An arginine in an exposed loop of the target, a DUF928 domain-containing protein from Cyanobacteriota, lay at the center of the site addressed by a 126-residue nanobody. All structures and binding effects described here were computed, and none was tested by experiment.

Target sequence: MFRFNQILSKFLLTIILITSLPTRLEATENRGHNNSSLPKSTKIKDLAKSWQELLNNLFNNKDKDNPPPGTPGNGIARGNICPITPFSKHNTTEIWTNRPLFVWRGILGKIGVKLANSQDLLWSQTVDETDNRFPYTGPALTPGKNYEWVIFISQNGNNPAMKIPFKVIDNQERSQIRLDLIILGIQLQEKGTTSEEFTLEIAKYFAEKELWNDVLQQIYSIENPSEDLQNIIPEISTELCSG

Starting nanobody: QVQLVESGGGLVQAGGSLRLSCAASGNISSRGVMGWYRQTPGSQRELVATIYRKGGRYAGNTNYVDSVKGRFTISGDNAKNTVYLQMSSLKPEDTAVYYCNLAHIGGLYFGDYDYWGQGTQVTVSS

Folding the sequences together gives this model.
């Protein structure tokens, strides 16, 4: 079949390019296919509506087996600190990322990471009063392991104010999701999506998998969010930390 | 693409000092983590030190494994886009291949898309 051979050839060339996709997307996001005719302001409005729909879905699913992070009430009980991600009130939350971004509201002095049943931190980091997020900067966490991120009120504290359990997804499922994301990334690159549009589609993929912390990880990791997204992001903490 | 080039390894007597350098080139995100890892034969790579990159600068927020605290210092030179590991009071157990690492923050594949240097040997004789 003539068309089948052409499809296979393009598919193989695109696979070779995906090994650099995350870095190249920051540099090459203007490799558009058919979106050049739309005004930028129209794209921004459509994108903001898509973000709002995604977030409404996140907020409406807080009673599922893996509910959205930042369940209300805990910040008041714990000195006005509200963990946003990775967090689940009911059970240990599963995450795909093996280098999570820790996101919170409130003032704390230090964060740490430990294996769930260990007394010792494997990583810790002091933070300033103005910080509301910090990435895990240690070695990539091991798939299938249970961890806690640990919050200390003071930079020199030894007594945790909070211990927040999370699990990195088992290696088999994690690897399958990675493959799915590679394929999706190829499709989005051929479409010529912007960096924020790319992140939205990845977040939508995680939402379909009910990986709500990975949705939040994508949103909070955008370096230069559009003006509309900047206005939407505070709604996340307002909704998740209310009560 | 990002390329990492390490230098400064070698042989040194116990109690001595070395400075490792890692020059980064290419399209580097405004947020990321650079660090040094080390590996001995038959072991996994061990984190040694990290420095956080924020707003396009290696400005602060360093972290160290306990065994090197007070002896090693990680720093950055934004003009040269280079990260240094100043090692002092070296011990025979610091003998390893030292690797520079860059992990991007944001976008697809947090922590799954690291850049690594080729490694530089540090040997501390007793």
């Amino acid at each position: 079949m003539f068309r089948f051979n052409q499809i296979l050839s393009k598919f193989l060339l695109t696979i070779i390019l995906i090994t650099s996709l995350p870095t190249r997307l920051e540099a090459t996001e203007n490799r558009g296919h058919n979106n050049s005719s739309l005004p930028k302001s129209t794209k921004i409005k459509d994108l903001a509506k898509s973000w709002q729909e995604l977030l409404n879905n996140l907020f409406n699913n807080k009673d599922k087996d893996n509910p959205p992070p930042g369940t209300p009430g805990n910040g008041i009980a714990r000195g006005n600190i509200c963990p946003i991600t990775p967090f689940s009130k009911h059970n240990t939350t599963e995450i795909w990322t093996n280098r999570p971004l820790f996101v919170w509201r409130g003032i704390l002095g230090k964060i740490g990471v430990k294996l769930a049943n260990s007394q010792d931190l494997l990583w810790s980091q002091t933070v300033d009063e103005t910080d509301n997020r910090f990435p895990y900067t240690g070695p990539a966490l091991t798939p299938g392991k249970n961890y806690e991120w640990v919050i200390f009120i003071s930079q020199n504290g030894n007594n945790p104010a909070m211990k927040i359990p999370f699990k990195v997804i088992d290696n088999q499922e994690r690897s399958q999701i990675r493959l799915d994301l590679i394929i999706l990334g190829i499709q989005l690159q051929e479409k010529g999506t912007t960096s924020e549009e790319f992140t939205l589609e990845i977040a939508k993929y995680f939402a379909e998998k009910e990986l709500w912390n990975d949705v939040l990880q994508q949103i909070y990791s955008i370096e230069n969010p559009s003006e509309d997204l900047q206005n939407i992001i505070p709604e996340i903490s307002t909704e998740l930390c209310s009560g | 693409q990002v390329q990492l080039v390490e230098s400064g390894g070698g042989l040194v007597q116990a109690g001595g000092s070395l400075r490792l350098s890692c020059a980064a080139s290419g399209n580097i995100s405004s947020r990321g983590v650079m660090g040094w890892y080390r590996q001995t034969p038959g072991s996994q790579r061990e984190l040694v030190a990290t420095i956080y990159r924020k707003g396009g600068r290696y400005a602060g927020n360093t972290n160290y494994v306990d065994s090197v605290k007070g002896r090693f210092t990680i720093s950055g030179d934004n003009a040269k886009n280079t990260v240094y590991l100043q090692m002092s009071s070296l011990k025979p157990e610091d003998t390893a291949v030292y690797y520079c690492n860059l992990a991007h923050i944001g976008g697809l594949y947090f922590g799954d898309y690291d850049y690594w240097g080729q490694g530089t040997q540090v040997t501390v004789s007793s």

Residues were numbered sequentially along each chain, without an antibody scheme. In the starting model, that arginine, target Arg99, formed a salt bridge with binder Asp114, while binder Asp112 paired with target Arg174 and Arg178. Each mutant was built on the best design so far and compared with it.

The swap G111D, in CDR3, raised the predicted affinity. Binder Gly111 had only grazed target Arg99, and the aspartate found no steady partner. The pose shifted, however, separating binder Arg31 from the like-charged target Arg133 and binder Tyr52 from target Phe134. Relief of charge repulsion may have contributed to the gain. The swap was kept.

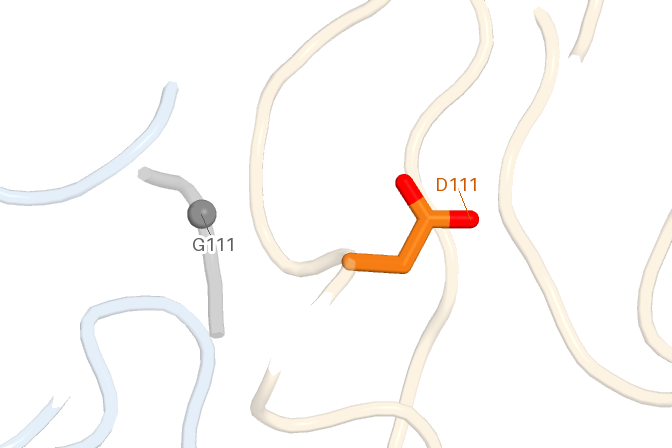
G111D with the old binder laid onto the new pose, the old residue in gray and the new in orange; no target residue, blue in these close-ups, is near enough to be drawn. Here and below, any dashes link polar atoms that lie close in one sampled model; the description keeps to bonds found in a majority of the models.

With A103E/G106V/D112T/D114E, all in CDR3, predicted affinity was much lower. No reliable pose emerged. Binder Ala103 and Asp114 had both engaged target Arg99, Gly106 had brushed target Ser221, and Asp112 had rested on target Trp96 while bridging Arg174 and Arg178. Threonine cannot supply that negative charge, a plausible cost, although the swaps could not be judged separately.

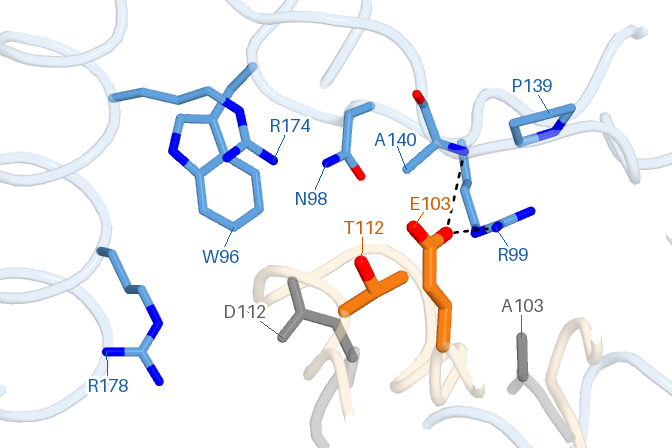
D112T and A103E with target Trp96, Arg99, Arg174 and Arg178.

Y52H, in CDR2, gave a far lower predicted affinity. The tyrosine had packed against target Pro135, and the histidine touched both Pro135 and Phe134. In the shifted pose, binder Asp112 left target Trp96. A smaller, more polar ring may suit this nonpolar patch less well, but the contacts did not account for so large a drop.

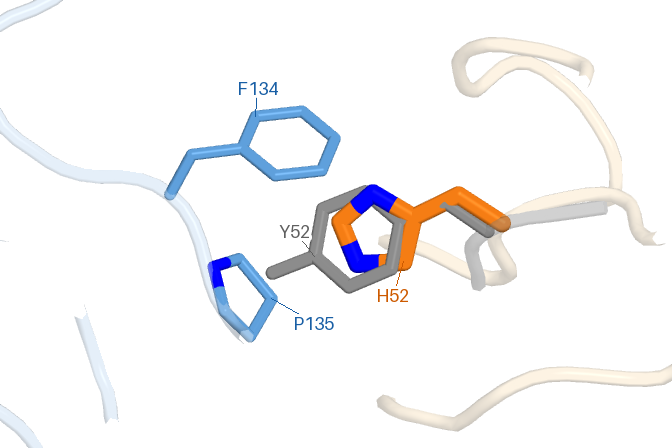
Y52H with target Phe134 and Pro135.

Predicted affinity was also lower for D114E, in CDR3. Glutamate preserved the salt bridge to target Arg99, and binder Asp111 gained a hydrogen bond to target Thr97 as the pose moved. Charge alone was apparently insufficient: the longer, more flexible side chain may have held the arginine in a less favorable geometry.

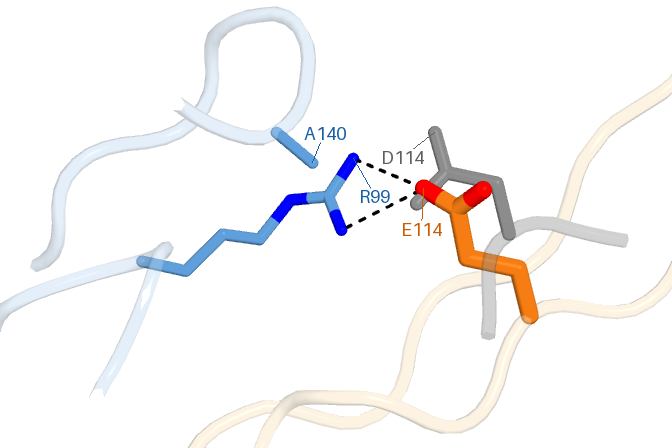
D114E with target Arg99 and Ala140.

The CDR1 swap R31N left predicted affinity about the same. Binder Arg31 had packed against target Glu223, formed a salt bridge with it and hydrogen-bonded to the backbone of Ser221. Asparagine, in a shifted pose, offered a hydrogen bond to Glu223 instead. A neutral polar group thus seemed adequate here, but the swap was not adopted.

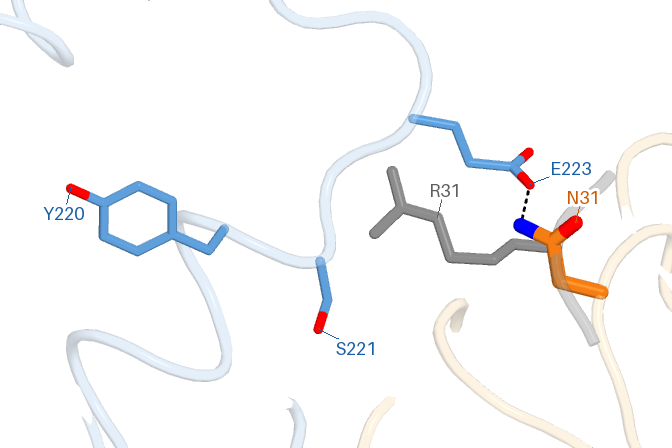
R31N with target Tyr220, Ser221 and Glu223.

For G55N, in CDR2, predicted affinity was higher. The glycine had scarcely reached target Glu223, whereas the asparagine packed against it, bonded to it through the binder backbone and hydrogen-bonded to target Asn224. The pose adjusted so that binder Thr50 packed and hydrogen-bonded with target Thr137, and binder Asn63 met target Trp123. These gains apparently outweighed the loss of the Arg31 salt bridge and of packing by binder Ala103 and Asp112. This mutant became the best design so far.

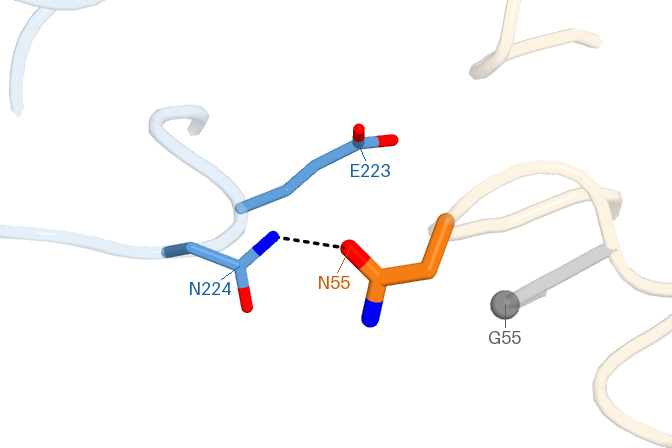
G55N with target Glu223 and Asn224.

Y109F, in CDR3, made no appreciable difference to predicted affinity. The tyrosine had lain at the fringe of target Leu17 and Arg178, and the phenylalanine settled against target Ile18 as the pose changed. The hydroxyl appeared dispensable, but the new nonpolar contact brought no benefit, and tyrosine was retained.

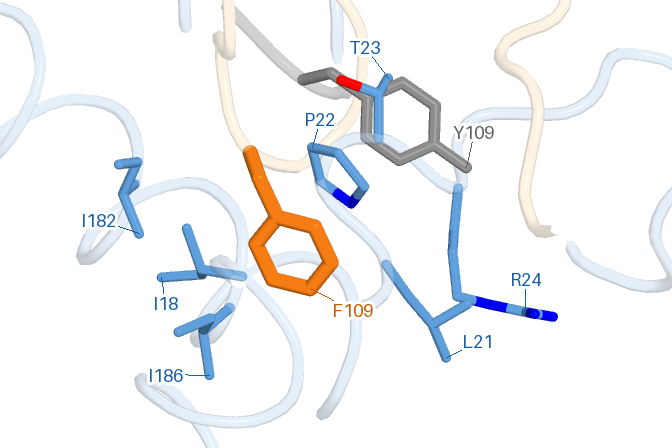
Y109F with target Ile18, Leu21 and Pro22.

The CDR1 mutant S30Y had a lower predicted affinity. Binder Ser30 had hydrogen-bonded to target Glu223, while the tyrosine lay against target Ala27. Binder Arg31 regained its hold on Glu223 and Ser221 in the altered pose, but binder Thr50 lost target Thr137, and Asn55 lost its backbone bond to Glu223. The bulky ring probably fitted this polar edge less well than a small hydroxyl.

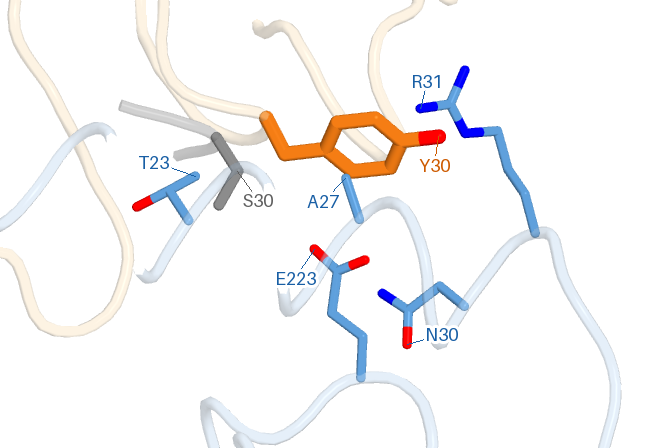
S30Y with target Thr23, Ala27 and Glu223.

R31L/Y52K/L108I/D112Y, spanning all three CDRs, lowered predicted affinity sharply. The complex could not be modeled with confidence. Previously, binder Arg31 had only skirted target Ser221 and Glu223, Tyr52 had covered target Pro135, and Leu108 had met target Phe198. Placing a charge by the proline and removing the Asp112 salt bridges to target Arg174 and Arg178 were both possible causes.

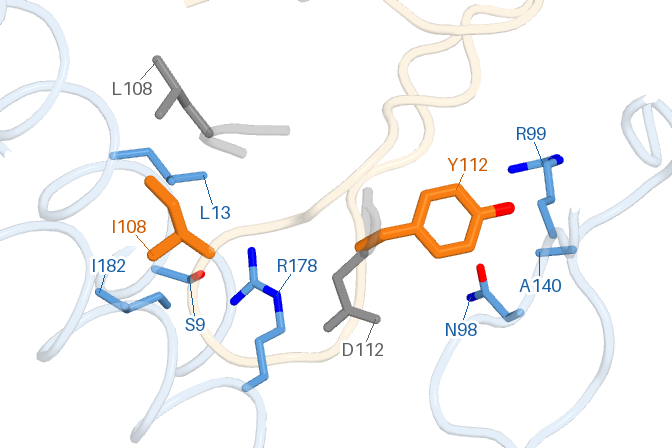
D112Y and L108I, with the mutant laid onto the earlier design's pose, near target Leu13, Arg99, Arg178 and Ile182.

Predicted affinity was far lower for V33I/T50H/Y52L/D112S, which again involved every CDR. No dependable pose was found. Binder Val33 and Thr50 had both fitted against target Thr137, where larger side chains may have caused crowding. The mutant also gave up the Tyr52 ring at target Pro135 and the Asp112 charge at the arginine pair, so no single swap could be blamed.

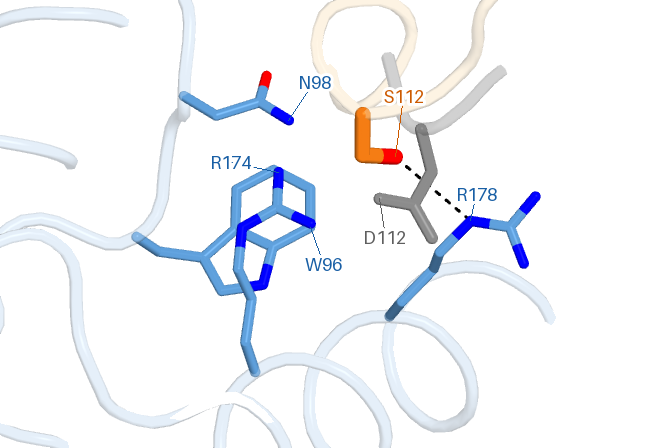
D112S with target Trp96, Asn98, Arg174 and Arg178.

The combination S29L/I105V/L108V/Y113Q gave a higher predicted affinity. Binder position 29, in CDR1, had no lasting contact before or after. In CDR3, Val105 kept the isoleucine's packing on target Arg99 and added Pro135. Val108 left target Phe198 and only grazed Trp96 and Thr97, while Gln113 gave up the tyrosine's contact with target Gln6.

The pose shifted, bringing binder Gly106 into a backbone-to-backbone hydrogen bond with Arg99 and restoring the packing of binder Ala103 on Arg99 and Tyr52 on target Phe134. Binder Thr50 lost target Thr137, and Asn55 lost its backbone bond to target Glu223. Smaller side chains may have let CDR3 sit closer to the Arg99 loop, though no swap was isolated. All four were carried forward.

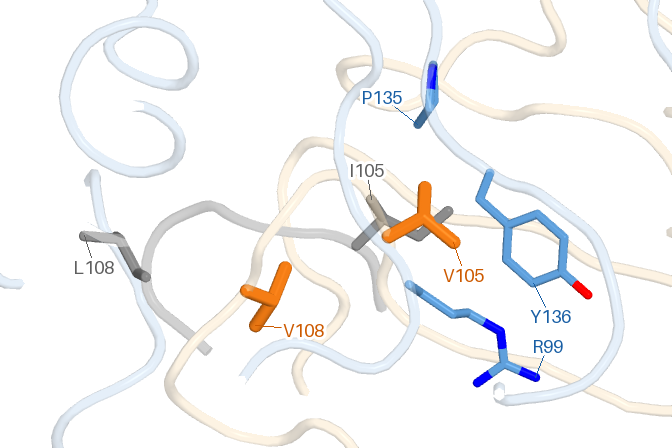
L108V and I105V, with the old binder laid onto the new pose, beside target Arg99, Pro135 and Tyr136.

After Y109G, predicted affinity was essentially unchanged. Binder Tyr109 had by then come to rest against target Leu181, Phe198, Ile202 and Gln218, of which glycine only brushed the last. Binder Phe110 moved onto target Trp96 and Ile202, and Asp112 onto Trp96, perhaps compensating for the missing ring. Hydrogen bonds from binder Ser30, Gly106 and Gly107 to target Glu223, Ser221 and Arg99, respectively, were lost. The tyrosine stayed.

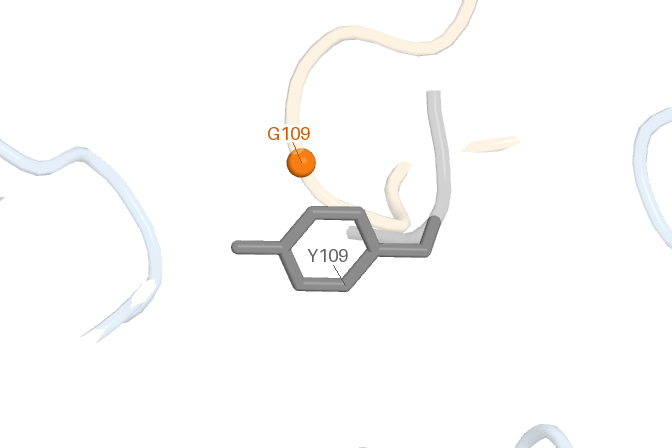
Y109G with the old binder laid onto the new pose and no target residue near enough to be drawn.

G107H, in CDR3, lowered the predicted affinity. The backbone of binder Gly107 had hydrogen-bonded to the backbone of target Arg99 and to Gln218. Histidine made no stable contact, and the shifted pose also broke the bond between binder Gly106 and Arg99. This close approach probably depended on glycine's small size and conformational freedom.

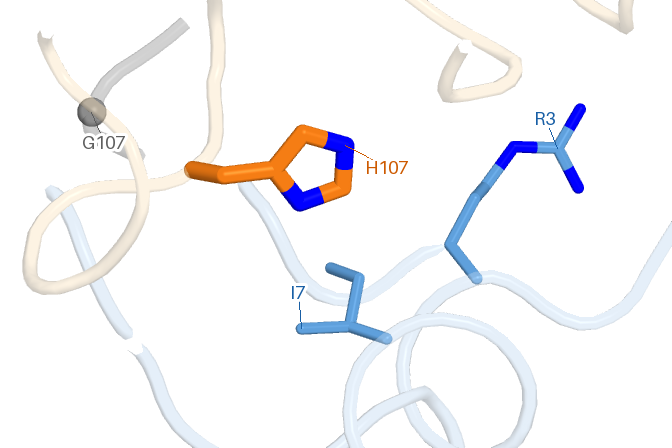
G107H, with the old binder laid onto the new pose, near target Arg3 and Ile7.

For N27M/L29Y/V105D/G107N, predicted affinity was much lower. Binder positions 27 and 29, in CDR1, stayed out of steady contact. Asp105 lost the valine's packing on target Arg99 and Pro135, despite its complementary charge. Asn107 hydrogen-bonded to target Gln218 and Ser221 but lacked the backbone pairing with Arg99. As the pose moved, new contacts by binder Arg31, Gly106 and Tyr109 accompanied losses by Ser30, Leu47 and Tyr52. Disrupting the fit around Arg99 was a likely, though unisolated, cause.

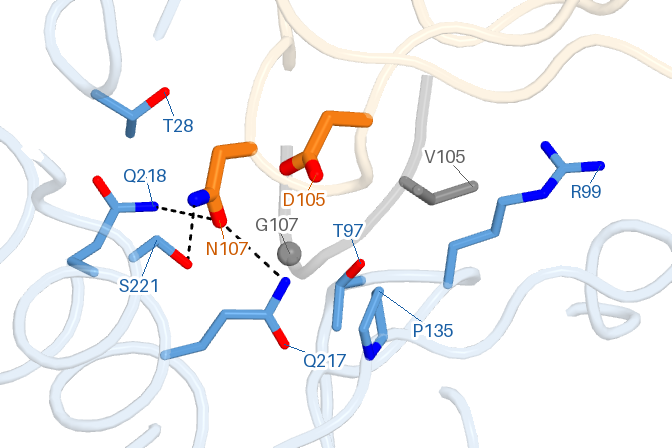
G107N and V105D with target Arg99, Pro135, Gln218 and Ser221.

The mutant V33L/G106P/G107Y/F110V was lower in predicted affinity. Binder Leu33 kept the contact with target Thr137, Pro106 packed against target Leu101 and Ser221, and Val110 reached target Leu181. However, proline lacks a backbone amide hydrogen, Tyr107 merely skimmed target Thr97 and Ser221, and the hydrogen bonds of both glycines disappeared. In the new pose, binder Ala103 and Tyr109 lost packing, while Arg31 and Asp112 gained some. The added packing seemingly failed to replace the backbone bonds.

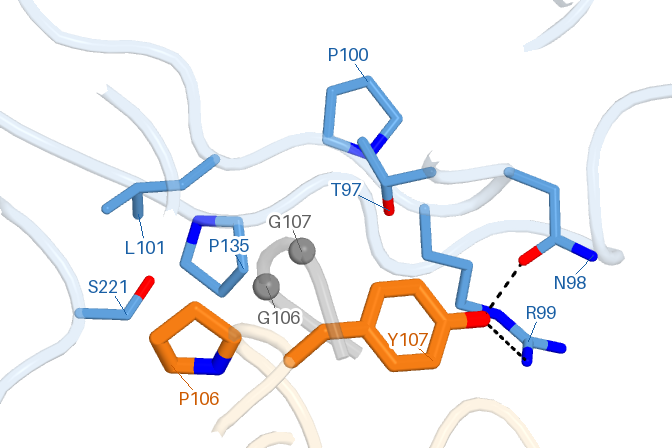
G107Y and G106P with target Thr97, Arg99, Leu101 and Ser221.

With Y109L, predicted affinity was lower. Leucine kept the tyrosine's contacts with target Ile202 and Gln218 and exchanged Leu181 and Phe198 for Trp96 and Phe206. Because glycine had been tolerated at this position, lost bulk could not explain the decline, and the contacts offered no clear reason.

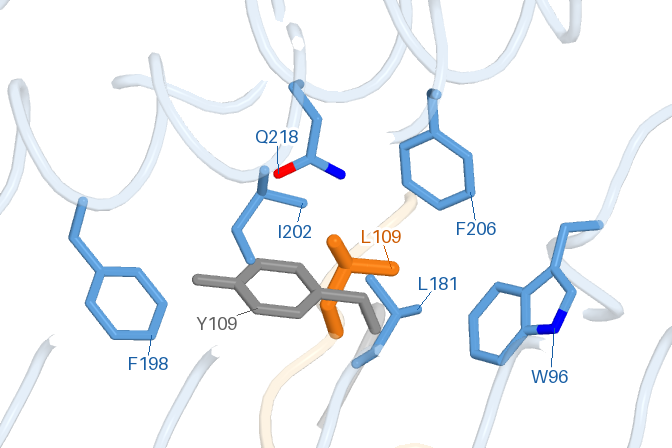
Y109L with target Trp96, Leu181, Phe198, Ile202, Phe206 and Gln218.

The best design overall carried S29L/G55N/I105V/L108V/G111D/Y113Q. Its predicted affinity was far higher than that of the starting nanobody, and its interface was modeled with confidence.

Final nanobody: QVQLVESGGGLVQAGGSLRLSCAASGNILSRGVMGWYRQTPGSQRELVATIYRKNGRYAGNTNYVDSVKGRFTISGDNAKNTVYLQMSSLKPEDTAVYYCNLAHVGGVYFDDQDYWGQGTQVTVSS

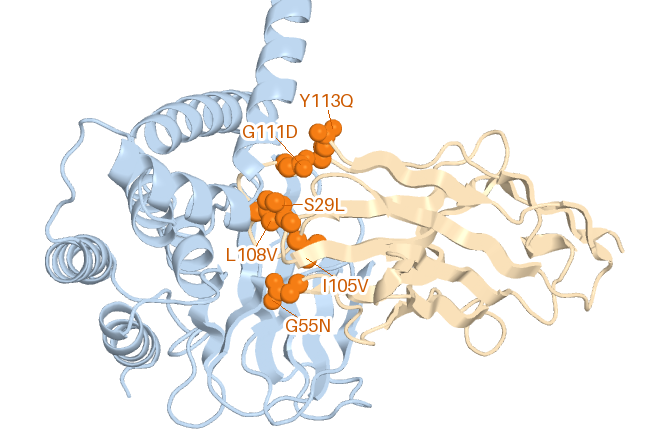
The final complex, with the target in pale blue, the binder in pale orange and side chains that differ from the start as orange spheres.

The predictions favored a compact CDR3 around target Arg99: small nonpolar side chains at binder positions 103 and 105, glycines at 106 and 107 for backbone pairing, and aspartate rather than glutamate at 114. They also favored Asp112 opposite target Arg174 and Arg178, although it was only ever replaced alongside other swaps. Binder Tyr52 was preferred on the target's Phe134, Pro135 and Thr137 patch, with Val33 beside it and framework Tyr37 and Leu47 on target Pro139. Near target Glu223, small polar residues suited the models, namely serine at 30 and asparagine at 55, though the latter made no steady contact in the final pose. Aspartate at 111 appeared to help indirectly. Position 31 accepted asparagine, and position 109 accepted phenylalanine or glycine but not leucine. The models argued against bulk at 30 or 107, replacing Tyr52, and removing the negative charge at 112.